# A nanobody against Streptococcus diaminopimelate epimerase

A tryptophan, set in a strand and followed by two lysines, was the landmark of this site on Streptococcus diaminopimelate epimerase. Nearby, a helix ended in a glutamate and an asparagine before running into a proline-containing loop. All structures and binding outcomes here were computed, and none was measured.

The target sequence: MKEKIYHPQLEHSAKNMGSGGLEVLSTPALVAFMENLAYEVLQENLPKGQSSVGTQISIEHLAASPIHQTIRIQINEWKKDGRKHIFTLQAYANQTLLATAQHTRYIVDVERFLGKLS

The starting nanobody: QVQLVESGGGLVQAGASLRLSCAASGSFSSDEVWFMGWYRQAPGKQRELVAAIDLDEGTINYADSVKGRFTISRDRAKNMVYLQMNSLKPEDTAVYYCNFLLEKDTVVSVSWGQGTQVTVSS

Folding the sequences together gives this model.
Amino acid sequence: MKEKIYHPQLEHSAKNMGSGGLEVLSTPALVAFMENLAYEVLQENLPKGQSSVGTQISIEHLAASPIHQTIRIQINEWKKDGRKHIFTLQAYANQTLLATAQHTRYIVDVERFLGKLS
Amino acid sequence: QVQLVESGGGLVQAGASLRLSCAASGSFSSDEVWFMGWYRQAPGKQRELVAAIDLDEGTINYADSVKGRFTISRDRAKNMVYLQMNSLKPEDTAVYYCNFLLEKDTVVSVSWGQGTQVTVSS
Repeated sequence: MKEKIYHPQLEHSAKNMGSGGLEVLSTPALVAFMENLAYEVLQENLPKGQSSVGTQISIEHLAASPIHQTIRIQINEWKKDGRKHIFTLQAYANQTLLATAQHTRYIVDVERFLGKLS
Repeated sequence: QVQLVESGGGLVQAGASLRLSCAASGSFSSDEVWFMGWYRQAPGKQRELVAAIDLDEGTINYADSVKGRFTISRDRAKNMVYLQMNSLKPEDTAVYYCNFLLEKDTVVSVSWGQGTQVTVSS
């Protein structure tokens, strides 16, 4: 089971990100951390020229945490259907469950993918 | 429930060759394996992909630093993966790991070996 420790800073607060008025860990920052873990897991097994892009994420942010609270994010399940990869993730502060998420990524050829945007 | 054991590491002089082996055992079907890779980690550095066989894409890929010198191969019947390392350089000094990625009923699982040390002296 893959996991990673994150150390939020003041820039990740709801106040500083503009997603709320309080100096607590924002939902968008937590989403970014969860996506980062899933991205890194896929990237570890991809050759140069391939990457993955996120196409969906849903999160239930169940408990608040102070800005400088260490956050542990883990992947609970990883499913694959061709180039589609689906992750189930959880985030913790110590023993407290902060959030659950489901996240979908697709493997892409970087040059081809970026070429279609031009 | 896949166990991977690497072997074939050692101390050699620059320019020499080594062949690493990765033996897979346990309760699995060889049809479940879709990715087999060799990775290496030098002291103080992040683990990096060296060579991989991707059965879904039908490709074999190598890190730029080993192209033309290293060759990955597979013996499906014996559940073995090999890394032939020629023209070894001191920069190739690392612990080498193999991994298998399996997929059953859409669920992915990852297995890693414990690693084998390769040391290349100048």

Residues were numbered sequentially along each chain, without an antibody numbering scheme. At the outset, the binder's CDR3 lay along the target's Trp78, Lys79 and Lys80, while CDR1 and the framework met the helix at the target's Glu44 and Asn45. Each mutant was made from and compared with the template, meaning the best design so far.

## Alanine in place of Asn99

The binder's Asn99, in CDR3, only grazed the target's Asn45. Predicted binding after the edit to alanine deteriorated sharply. The mutant had no reliable bound pose, a loss that so faint a contact did not explain.

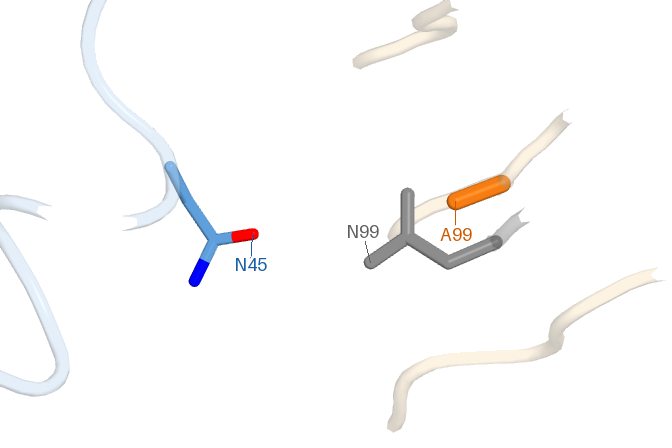
Alanine in place of Asn99 near the target's Asn45, with the old side chain gray, the new one orange and target residues blue. Dashes in these pictures mark polar contacts in a single prediction; only those that persist from model to model count as bonds in the text.

## Threonine in place of Val108

Val108, also in CDR3, packed against the target's Trp78, Lys79 and Lys80 and shared a backbone hydrogen bond with Trp78. With threonine there, the binder was predicted to bind far more loosely, and it could not be placed with confidence. Threonine has nearly valine's shape but trades a methyl for a hydroxyl, which may have been costly to bury against the ring and the lysines' hydrocarbon stems.

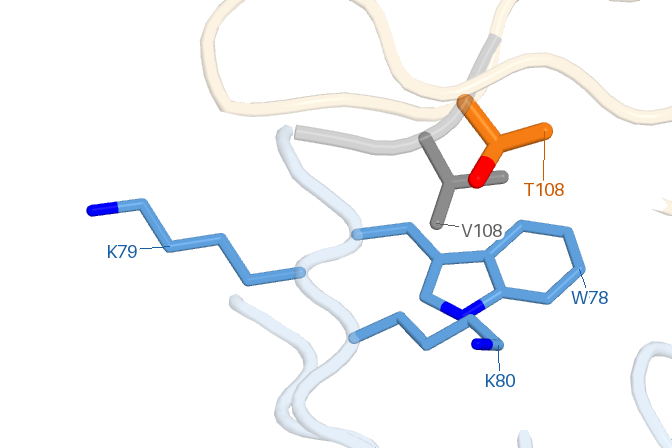
Threonine in place of Val108, laid onto the template's pose, with the target's Trp78, Lys79 and Lys80.

## Threonine in place of Asn99

This edit put a small polar side chain where the binder's Asn99 brushed the target's Asn45. Per the model, it probably lowered affinity greatly. No dependable pose emerged, so polarity alone seemed unable to stand in for the amide.

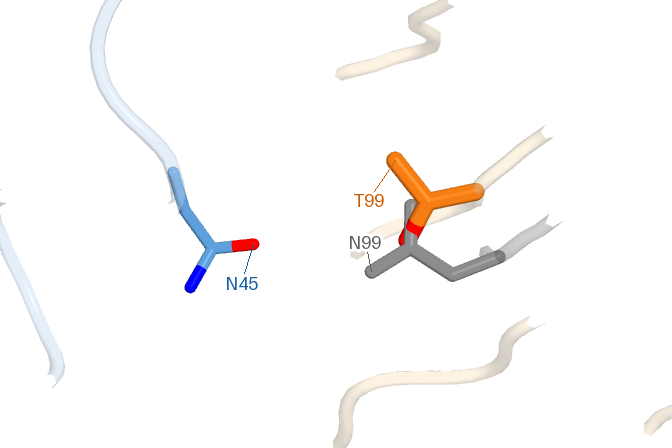
Threonine in place of Asn99, beside the target's Asn45.

## Leucine in place of Asn99

Leucine offered roughly the size of Asn99, without polarity, at the same marginal contact with the target's Asn45. For this mutant, we expected much weaker binding than the template's. Again the pose was unresolved. Three different replacements suggested a need for the amide itself, perhaps to support the binder's own loop.

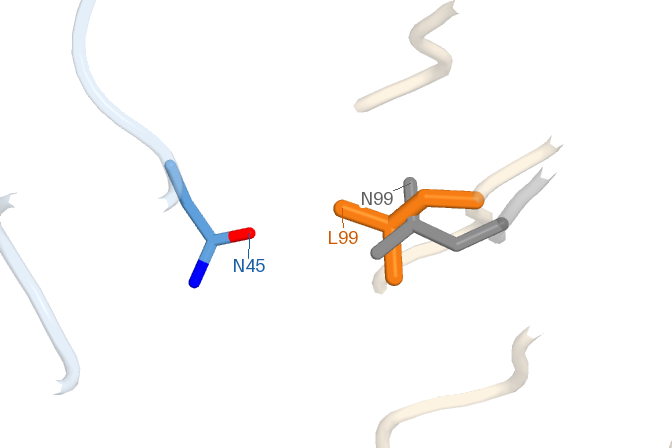
Leucine in place of Asn99, beside the target's Asn45.

## Asparagine in place of Asp54

The binder's Asp54, in CDR2, had no consistent contact with the target. Modelled binding improved after the edit to asparagine, and this mutant became the template. Asn54 made no lasting contact either, leaving the gain unexplained by the interface. Removing a charge may have eased repulsion within a loop that also held Asp56 and Glu57.

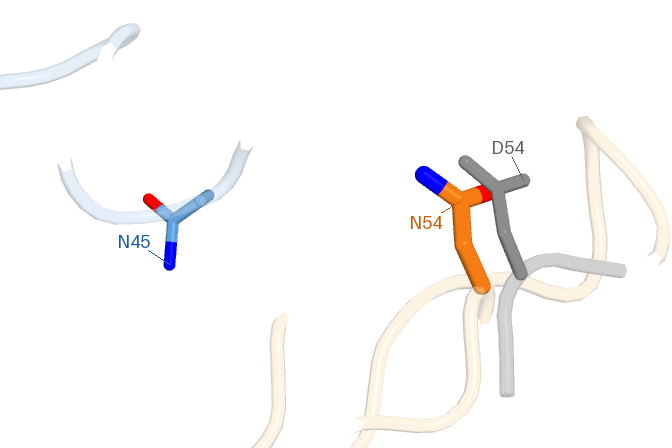
Asparagine in place of Asp54, with the target's Asn45.

## Isoleucine in place of Val108

Isoleucine added one carbon where the binder's Val108 rested on the target's Trp78, Lys79 and Lys80. After the edit, the binder was predicted to hold on much more loosely. No credible pose remained. Since isoleucine is also nonpolar and branched, the likely difficulty was a lack of room.

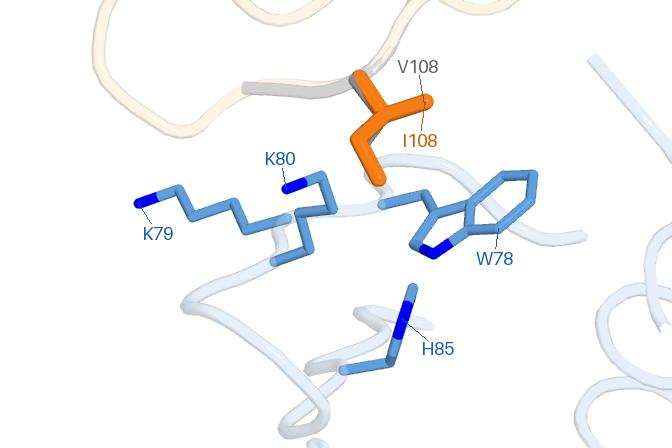
Isoleucine in place of Val108, with the target's Trp78, Lys79, Lys80 and His85.

## Tyrosine in place of Val108

Here an aromatic ring replaced the valine that lay against the target's Trp78 to Lys80. Per the model, tyrosine probably cut affinity severely, and the complex had no trustworthy arrangement. Together, the edits at this position suggested a snug spot that accepted neither added bulk nor a hydroxyl.

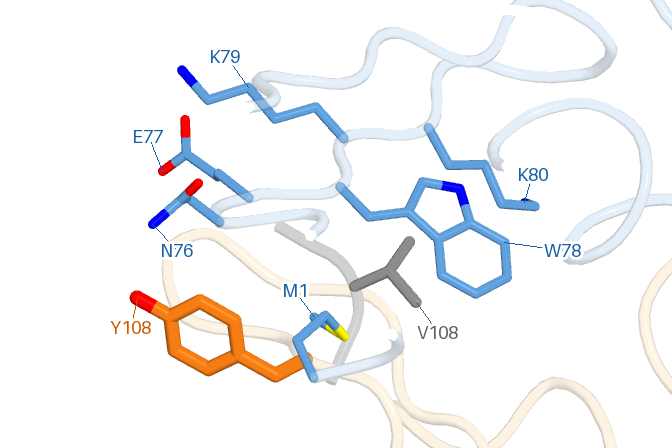
Tyrosine in place of Val108, laid onto the template's pose, with the target's Met1 and Asn76 to Lys80.

## Leucine in place of Asn61

Asn61, in CDR2, leaned on the target's Pro47. For the leucine mutant, we expected binding on par with the template's. Leu61 kept that packing, while the salt bridge from the binder's Arg47 to the target's Glu44 disappeared. Either side chain apparently suited the proline, and the edit was not kept.

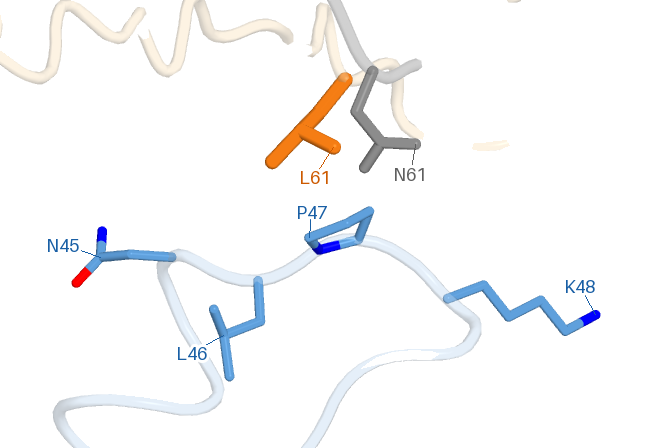
Leucine in place of Asn61, with the target's Asn45, Leu46, Pro47 and Lys48.

## Lysine in place of Trp34

The binder's Trp34, in CDR1, lay against the target's Lys80 and His85. Computed binding deteriorated steeply with lysine there, and no convincing pose was found. The edit removed a broad, flat surface and brought a positive charge toward the target's Lys80, and both probably hurt.

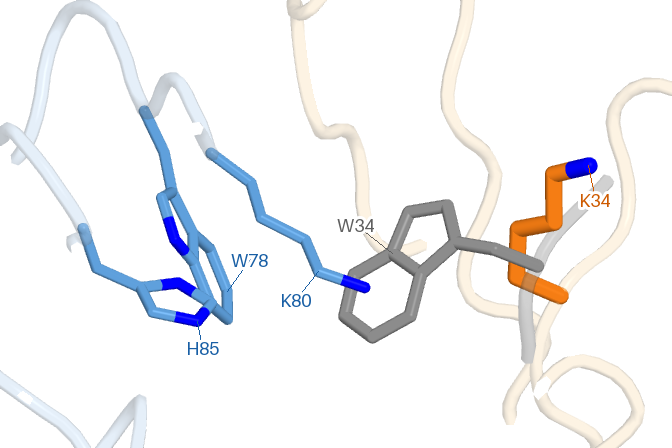
Lysine in place of Trp34, with the target's Trp78, Lys80 and His85.

## Tyrosine in place of Phe35

Phe35, the next CDR1 residue, packed against the target's Asn45. After the edit to tyrosine, the binder was predicted to bind more loosely. Tyr35 still touched Asn45, but its hydroxyl gained no hydrogen bond to the target and may simply have enlarged an already bulky residue.

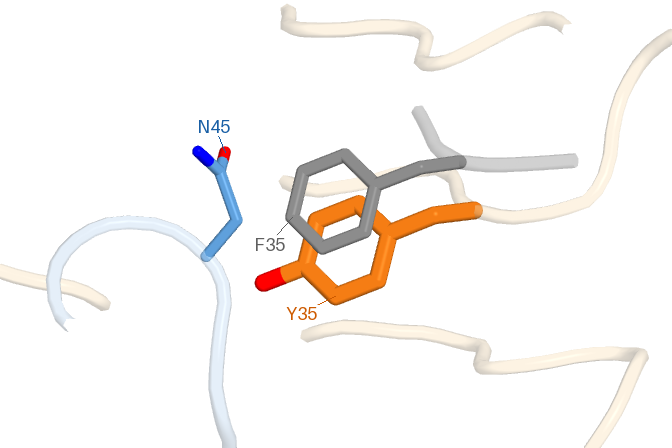
Tyrosine in place of Phe35, beside the target's Asn45.

## Serine in place of Phe35

This edit exchanged the ring resting on the target's Asn45 for a short polar side chain. Per the model, serine probably boosted affinity, and the mutant became the template, with Asn54 retained.

Ser35 both packed against Asn45 and hydrogen-bonded to it, and the pose shifted. The binder's Trp34 now also reached the target's Asn45 and Trp78. The binder's Tyr39 gave up hydrogen bonds to Asn45 and the Glu44 backbone but gained one to the target's Lys2, and the binder's Arg47 lost its salt bridge with Glu44. Since tyrosine also carried a hydroxyl, serine's small size probably mattered, letting the surfaces settle differently.

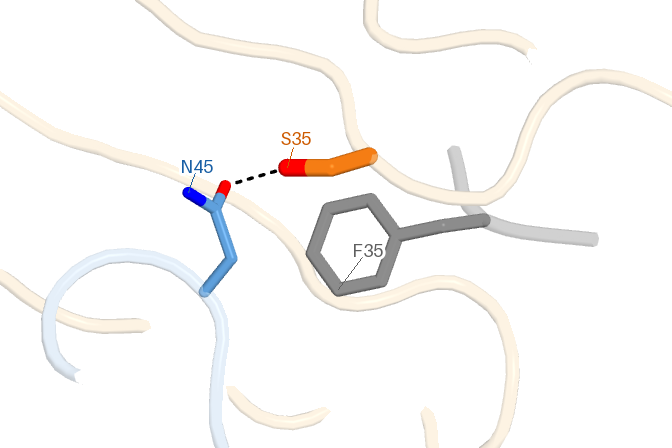
Serine in place of Phe35, beside the target's Asn45.

## Proline in place of Val110

Val110, in CDR3, touched the target's Lys2 and Trp78. For the proline mutant, we expected about the same binding as the template's. Pro110 kept only the Lys2 contact. The binder's Glu103 gained a salt bridge with the target's Lys80, while its Glu57 left the target's Pro47. These changes may have balanced out, and the template stayed as it was.

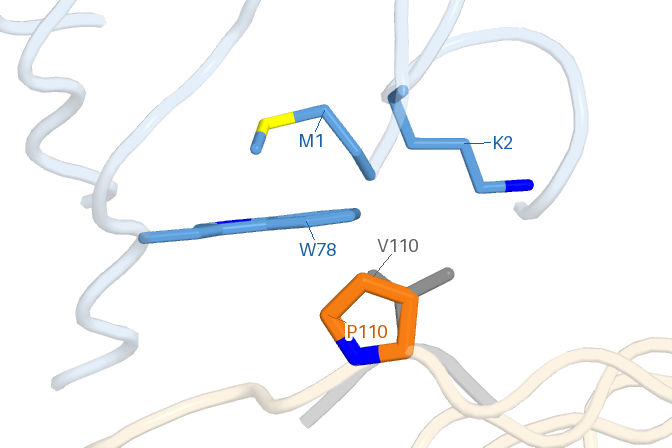
Proline in place of Val110, with the target's Met1, Lys2 and Trp78.

## Glycine in place of Thr106

Thr106, in CDR3, formed a hydrogen bond with the target's Lys80, backbone to backbone. Predicted binding deteriorated greatly after the edit to glycine.

That bond survived, but the binder's Trp34 left the target's Asn45, and its Tyr39 lost hydrogen bonds to the target's Lys2 and Glu44. New binder contacts did not compensate: Asn61 packed on the target's Pro47, and Glu57 and Asp64 formed salt bridges with the target's Arg83 and Lys48, respectively. Glycine's flexibility may have loosened a segment that positioned the rest of the binder.

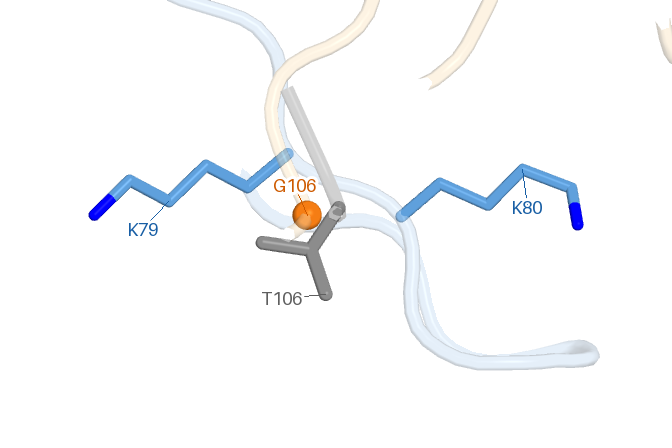
Glycine in place of Thr106, with the target's Lys79 and Lys80.

## Tyrosine in place of Trp34

In this template, the binder's Trp34 spanned the target's Asn45, Trp78, Lys80 and His85. With tyrosine instead, the binder was expected to bind far more loosely.

Tyr34 reached only Lys80, and the pose moved. The binder's Ser35 lost its hydrogen bond to Asn45, and its Tyr39 lost those to the target's Lys2 and Glu44. In exchange, the binder's Leu49 and Asn61 met the target's Pro47, and its Glu57 paired with the target's Arg83. Like lysine, a single ring apparently could not cover the surface that tryptophan had.

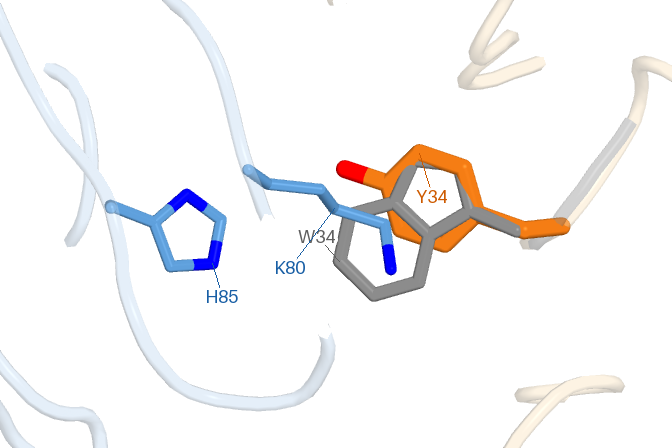
Tyrosine in place of Trp34, with the old binder laid onto the new pose beside the target's Lys80 and His85.

## Glycine in place of Leu101

Leu101, in CDR3, packed on the target's Trp78. Per the model, glycine probably reduced affinity drastically. The mutant had no well-defined pose, plausibly because the edit both uncovered part of the target's ring and made the loop floppier.

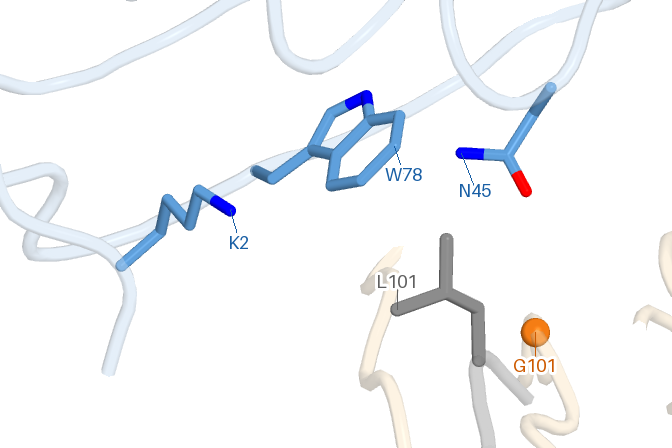
Glycine in place of Leu101, with the target's Lys2, Asn45 and Trp78.

## Isoleucine in place of Thr59

Thr59, in CDR2, sat against the target's Pro47. For the isoleucine mutant, we expected far weaker binding than the template's. Ile59 still touched the proline, but packing was lost between the binder's Trp34 and the target's Asn45, and between the binder's Gln46 and the target's Ile5. The larger side chain may have nudged the binder away, though the contacts only partly explained so large a drop.

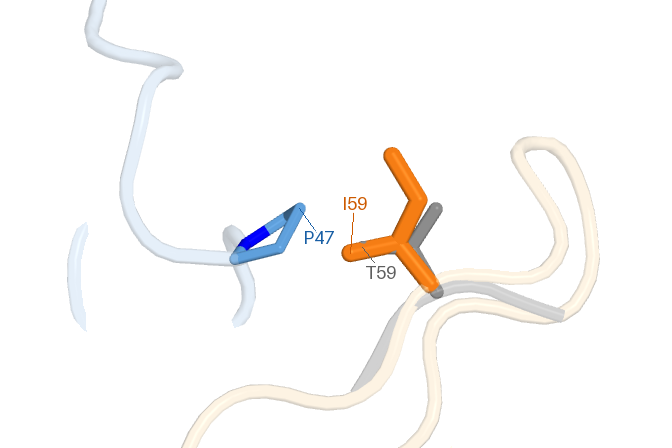
Isoleucine in place of Thr59, with the target's Pro47.

## The resulting design

The best design carried two edits, asparagine in place of Asp54 and serine in place of Phe35. It was predicted to bind far better than the starting nanobody, with moderate confidence in the modelled interface.

Its sequence: QVQLVESGGGLVQAGASLRLSCAASGSFSSDEVWSMGWYRQAPGKQRELVAAINLDEGTINYADSVKGRFTISRDRAKNMVYLQMNSLKPEDTAVYYCNFLLEKDTVVSVSWGQGTQVTVSS

In this complex, the binder's Asn54 hydrogen-bonded to the backbone of the target's Asn45, and its Asn99 to the target's Lys2. Neither bond had been evident when those positions were edited.

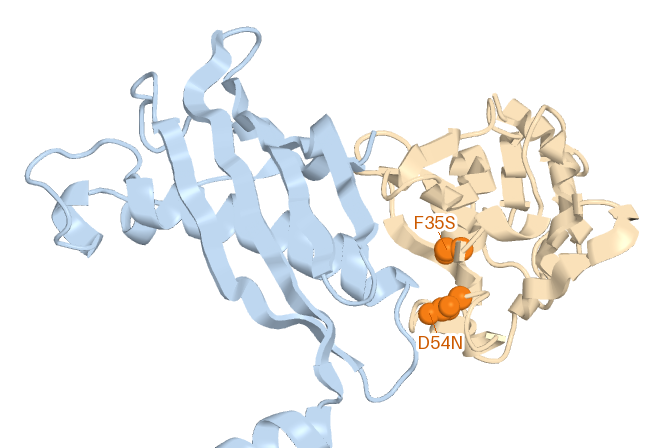
The whole final complex, with the target pale blue, the binder pale orange and the side chains that differ from the start as orange spheres.

## What this target wanted from a binder

Along the target's Trp78 to Lys80, the predictions favored backbone pairing through binder positions 106 and 108, with threonine at 106, a compact nonpolar valine at 108 and leucine at 101 covering the tryptophan. Position 34 needed tryptophan's broad ring to link that strand to the helix. Facing the target's Asn45, they favored a small hydrogen-bonding serine at 35 and a neutral amide at 54. Asparagine at 99 and threonine at 59 were best left alone, while leucine at 61 and proline at 110 were tolerated without gain.

The predictions argued against extra bulk at binder positions 35, 59 and 108, a hydroxyl at 108, lysine or tyrosine at 34, and glycine at 101 or 106. New salt bridges did not make up for a disturbed fit around the target's Asn45 and Trp78.